# A two-helix minibinder against a Moraxella HNH protein

A phenylalanine on a short helix near the target's N-terminus sits at the center of this binding site, with charged side chains around the rim. The target is an HNH endonuclease signature motif containing protein from Moraxella catarrhalis, and the binder is a 76-residue minibinder. Nothing here is measured: every structure and outcome is a computed prediction.

Target sequence: MSIIESTPDLKFLFEYLRYNETKGEFTWIKRPNKNIHLHTRAGTKNSAGYRVISLFGKRYLEHRLAWFYVHGEMPKHEIDHINQIRDDNRISNLRQVTRSENQRNKTRKDSRVDEIGIWWCRRRKRYIAEITLNGKKVYQKSFKDIDEAIQQRKAKALELGFHENHGKTQAQY

Starting binder: SEAEIERVMQEFIAGLEGFEKQIVSLRAQMDAVAASPDAGSEAGQARYSELKRQLEEVRAKNKSLIEEYFAWLDAQ

In the starting model, binder Phe12 and Leu16 from helix 1 and Ile66 and Phe70 from helix 2 gather around target Phe14. Salt bridges join binder Glu20, Arg27, Asp31, Lys63 and Asp74 to target Lys11, Glu73, Lys76, Glu21 and Arg18, respectively. Each mutant is built on and compared with the reference, meaning the best design so far.

## The aromatic center and its charged rim

Change: Phe70Met/Asp74Gly. Predicted verdict: strongly destabilizing for binding. In the reference, binder Phe70 rests against target Phe14 and Arg18, while binder Asp74 pairs with that arginine. The mutant cannot be placed reliably on the target. Losing the ring, losing the charge and putting glycine in a helix could each contribute.

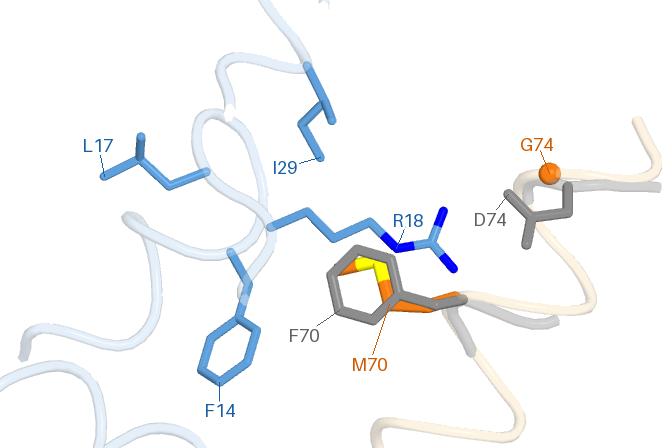
Phe70Met/Asp74Gly laid onto the reference pose near target Phe14 and Arg18, with old side chains gray, new ones orange and target residues blue. Dashes in these pictures mark polar contacts in a single prediction; the text follows the consensus of the predictions, so the two can differ.

As for Arg27Lys/Asp31Glu/Asn62Leu/Phe70Leu, the binder is predicted to bind far worse. The charges facing target Glu73 and Lys76 are conserved, and binder Asn62 only grazes target residues 70 to 72 in the reference, yet no dependable pose emerges. Removal of the binder's Phe70 ring is again a suspect, though it is not isolated.

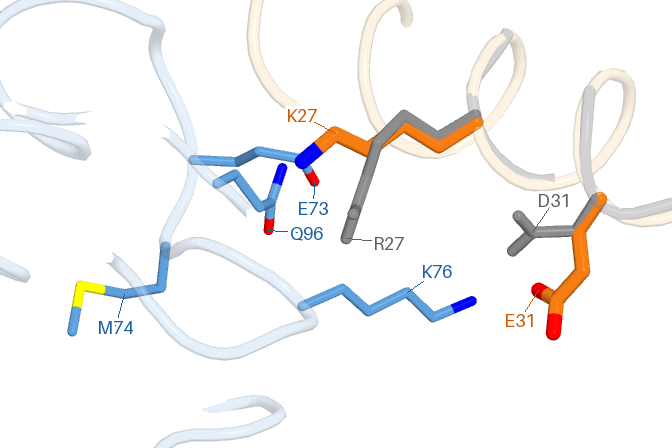
Arg27Lys/Asp31Glu laid onto the reference pose, beside target Glu73 and Lys76.

For Asp31Arg, predicted binding to the target is lower. This helix 1 position loses its salt bridge to target Lys76, and the arginine finds no lasting partner. The binder shifts, pairing its Arg27 and Lys52 with target Asp147 and Glu148 and setting its Tyr48 against target Gln151, apparently without making up the loss.

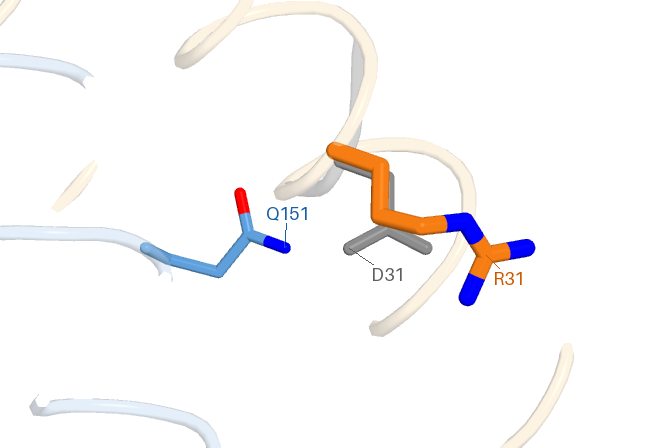
Asp31Arg near target Gln151, with the old binder laid onto the new pose.

Change: Asp31Ile. Predicted verdict: destabilizing for binding. The link to target Lys76 again disappears, although binder Lys63 gains packing against target Val70. Since a neutral side chain also does worse, the missing carboxylate is a likelier explanation than charge repulsion alone.

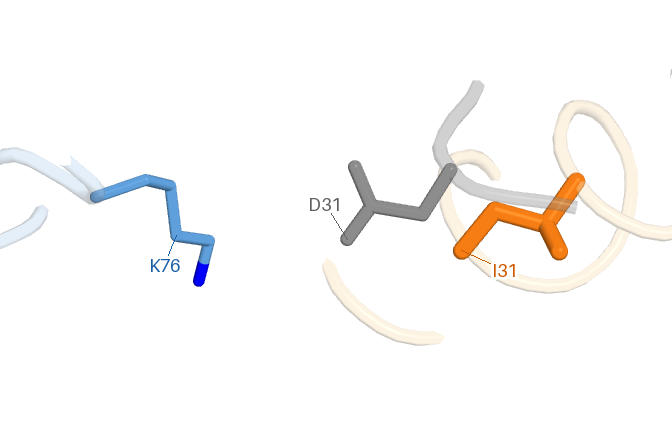
Asp31Ile beside target Lys76.

With Ile13Val/Lys52Met, the binder is expected to bind about as well as before. Binder Val13 still leans on target Lys11, and Met52, at a previously unengaged helix 2 position, just brushes target Asn165. The pose shifts and binder Tyr69 reaches target Phe14. The starting design remains the reference.

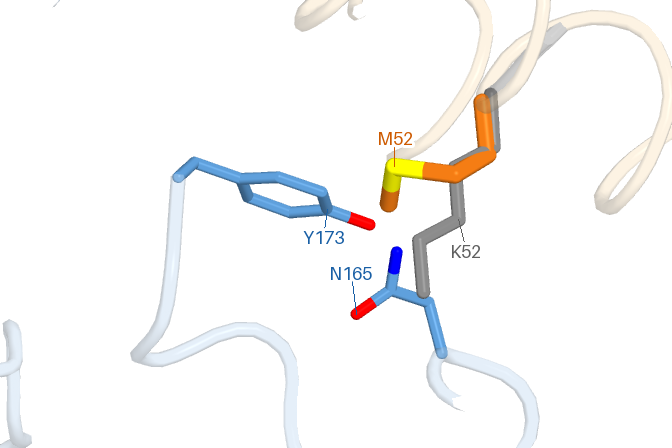
Lys52Met near target Asn165 and Tyr173, with the old binder laid onto the new pose.

For Lys63Phe, computed binding is much lower. A helix 2 lysine that pairs with target Glu21 becomes a bulky, uncharged ring, and the model no longer settles on a trustworthy pose. The ring may fit poorly at this polar edge, beyond simply removing a salt bridge.

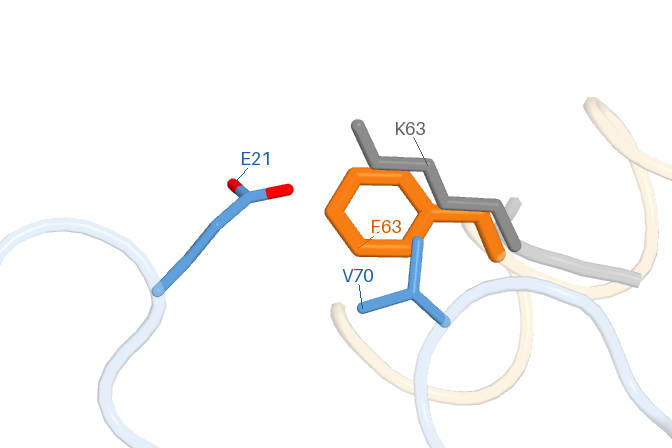
Lys63Phe beside target Glu21 and Val70.

## The Gly72 loop and the Arg18 edge of the target

Change: Ile23Val/Asp74Asn. Predicted verdict: destabilizing for binding. Binder Ile23 covers target Gly72 and Glu73, whereas the shorter valine scarcely reaches Glu73. Binder Asn74 keeps hold of target Arg18 through packing and a hydrogen bond, but without the charge pairing. The pose moves toward target Asp145 and Gln151, and binder Asp31 and Lys63 lose their salt bridges. Either change could be responsible.

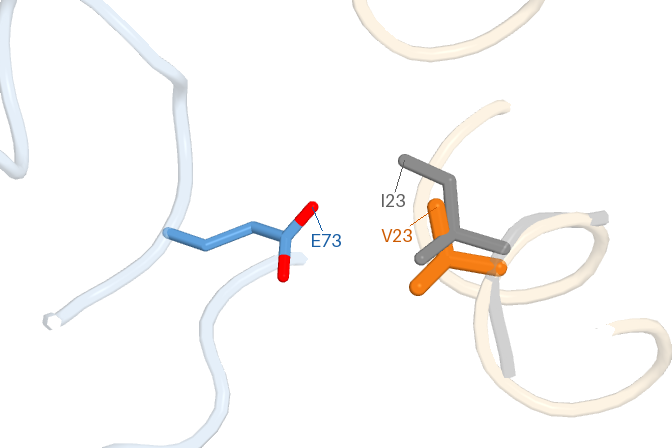
Ile23Val near target Glu73, with the old binder laid onto the new pose.

As for Arg59Ile/Phe70Asp, the modelled binder ends up binding far worse. In the reference, binder Arg59 lies against target His71, but the mutant has no convincing placement. Aspartate at binder position 70 might seem to suit target Arg18, yet it also puts a charge against target Phe14. That is plausibly costly, though the two changes cannot be separated.

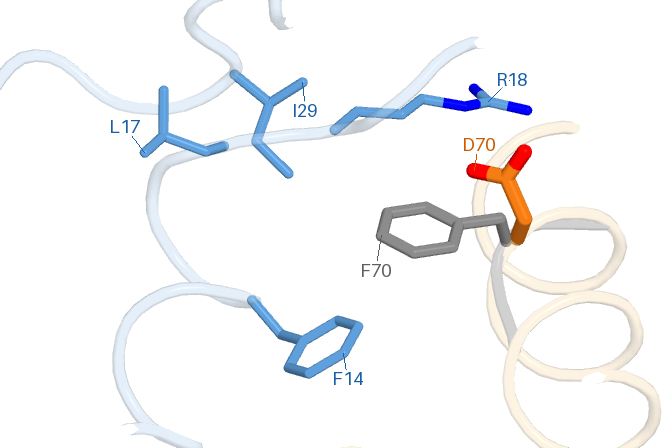
Phe70Asp laid onto the reference pose, among target Phe14, Leu17, Arg18 and Ile29.

For Arg27Glu/Tyr48Leu, predicted binding is steady. Binder Arg27 pairs with target Glu73 while sitting near the like charge of Lys76. Glutamate reverses this, pairing with Lys76 and sitting near Glu73. Binder position 48 stays unengaged. In the shifted pose, binder Asp31 and Lys63 lose their salt bridges, so neither bridge appears indispensable when other contacts form. The changes are not kept.

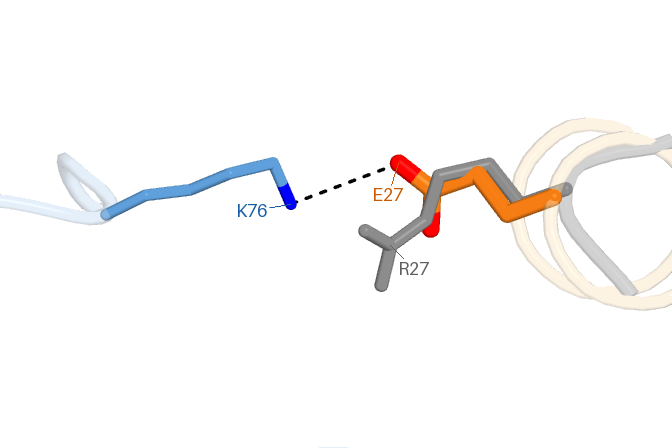
Arg27Glu near target Lys76, with the old binder laid onto the new pose.

Change: Ile23Lys. Predicted verdict: destabilizing for binding. The lysine trades nonpolar packing for a hydrogen bond to the target Gly72 backbone and a salt bridge to Glu73. However, the binder moves, and its Glu20, Asp31 and Lys63 lose their salt bridges while its Glu17 picks up target Lys11. Isoleucine's shape may help seat helix 1, which would also fit the valine mutant.

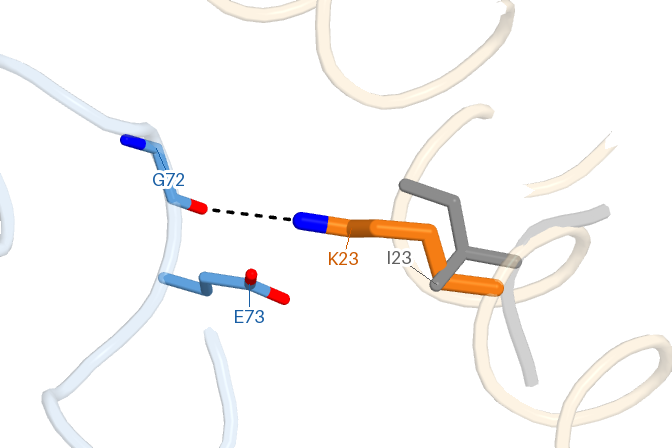
Ile23Lys at target Gly72 and Glu73, with the old binder laid onto the new pose.

## The target's N-terminal helix

As for Met9Phe/Glu17Arg, the binder is predicted to bind better. On helix 1, Met9 contacts target Glu15, and Phe9 extends that packing to target Phe14. Binder Arg17 turns a like-charge approach to target Asp9 into a salt bridge, still resting on target Lys11 as the pose shifts. Aromatic packing and charge matching could both help. This mutant becomes the reference.

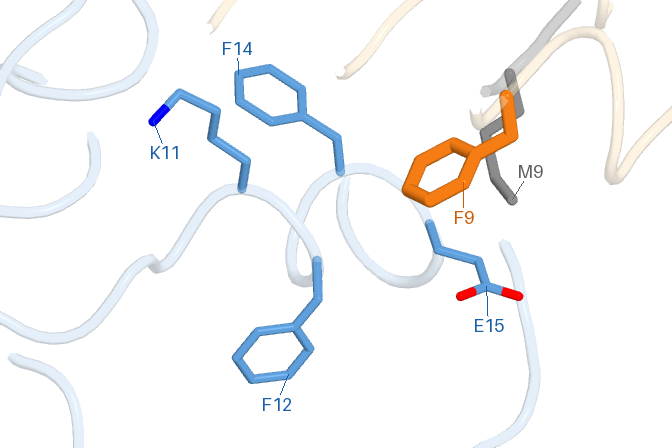
Met9Phe among target Lys11, Phe12, Phe14 and Glu15.

For Glu20Gln, predicted binding is higher. Binder residue 20 gives up its pairing with target Lys11 and settles against target Phe68 and Gly72, where a neutral amide is probably easier to bury than a carboxylate. Binder Phe9 gains target Lys11, and binder Leu16 moves from that lysine to target Leu10. Binder Arg17 loses its salt bridge, suggesting that it is dispensable. Gln20 is carried forward.

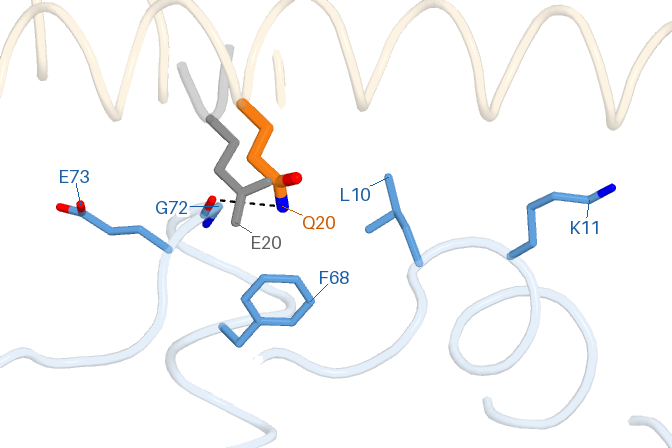
Glu20Gln with target Lys11, Phe68 and Gly72.

## Helix 2 and the target backbone around Val70

Change: Leu16Met/Arg17Glu/Gly44Ala/Asn62Arg. Predicted verdict: stabilizing for binding. Where binder Asn62 makes only glancing contact, Arg62 hydrogen-bonds to the backbone of target Phe68, Tyr69 and Val70 and lies against Gly72. A target helix ends here, and the exposed carbonyls at a helix end generally suit arginine. Binder Met16 keeps contact with target Phe14 but not Leu10, the restored Glu17 stays marginal, and Ala44 has no steady partner. Arg62 offers a plausible explanation, but is not tested alone. All four changes enter the reference.

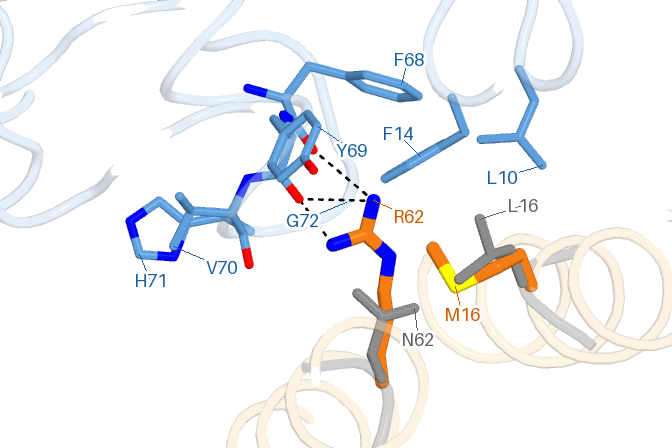
Asn62Arg and Leu16Met with target Leu10, Phe14 and the stretch from Phe68 to Gly72.

With Met16Glu/Arg62Pro, the binder is expected to bind far worse. No reliable complex is found. Glutamate brings a charge to the position facing target Phe14, while proline cannot supply arginine's hydrogen bonds and may distort helix 2. Either could be enough, and both are dropped.

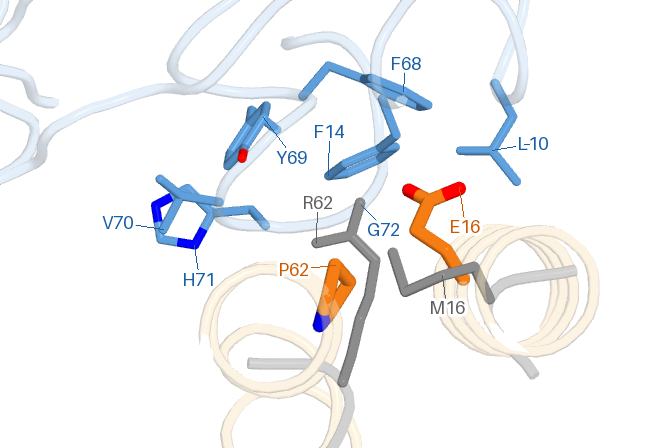
Met16Glu/Arg62Pro laid onto the reference pose, near target Phe14 and Phe68 through Gly72.

For Glu56Ser, computed binding is about the same. Neither side chain at this helix 2 position holds a lasting contact with the target, which probably explains the indifference. The reference keeps Glu56.

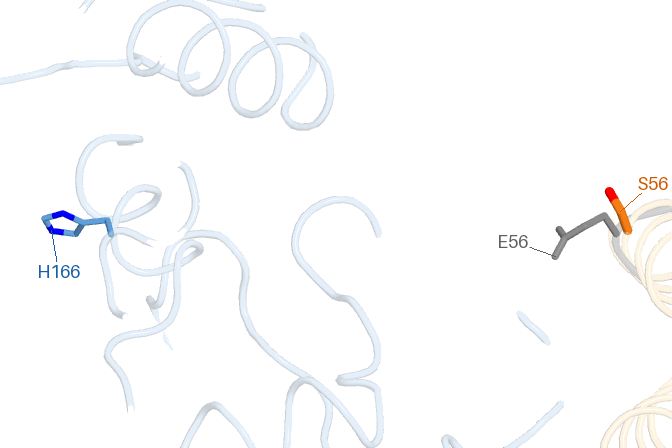
Glu56Ser with target His166.

## The whole interface

The best design carries Met9Phe/Leu16Met/Glu20Gln/Gly44Ala/Asn62Arg, with position 17 back at its original glutamate. Its predicted binding is far better than that of the starting design, and its interface is modelled with confidence.

Final binder: SEAEIERVFQEFIAGMEGFQKQIVSLRAQMDAVAASPDAGSEAAQARYSELKRQLEEVRAKRKSLIEEYFAWLDAQ

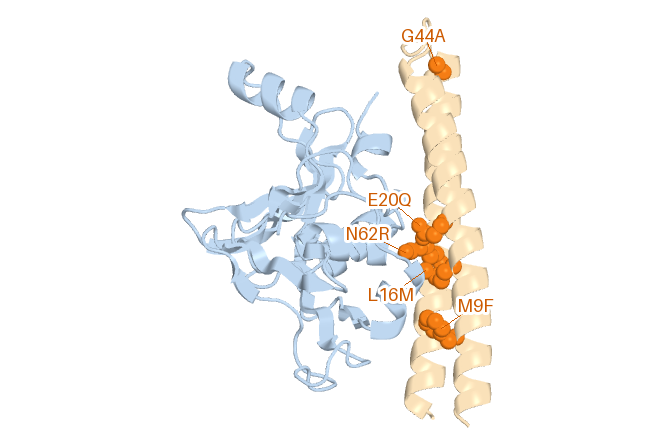
The final complex, with the target pale blue, the binder pale orange and side chains that differ from the start as orange spheres.

The predictions favor a nonpolar enclosure around target Phe14, made from binder Phe9, Phe12, Met16, Ile66 and Phe70, with isoleucine or valine at binder position 13 against target Lys11. Near target Gly72, they favor a neutral glutamine at binder position 20, which in the final model also hydrogen-bonds to that glycine's backbone, and isoleucine at 23. The best design adds an arginine at 62 that reaches the backbone at the end of the target helix.

At the rim, the models favor complementary charges: binder Asp31 for target Lys76, Lys63 for target Glu21, Asp74 for target Arg18, and Arg59 for target Glu73. Binder position 27, between opposite charges, appears to accept either sign.

The predictions argue against arginine or isoleucine at binder position 31, lysine at 23 and phenylalanine at 63. Replacing Phe70, shortening Ile23, or placing an acid at 16 or proline at 62 also looks unfavorable, although that evidence comes only from combined changes. A new salt bridge is not enough to raise predicted binding here, so each should be weighed against the packing and pose it displaces.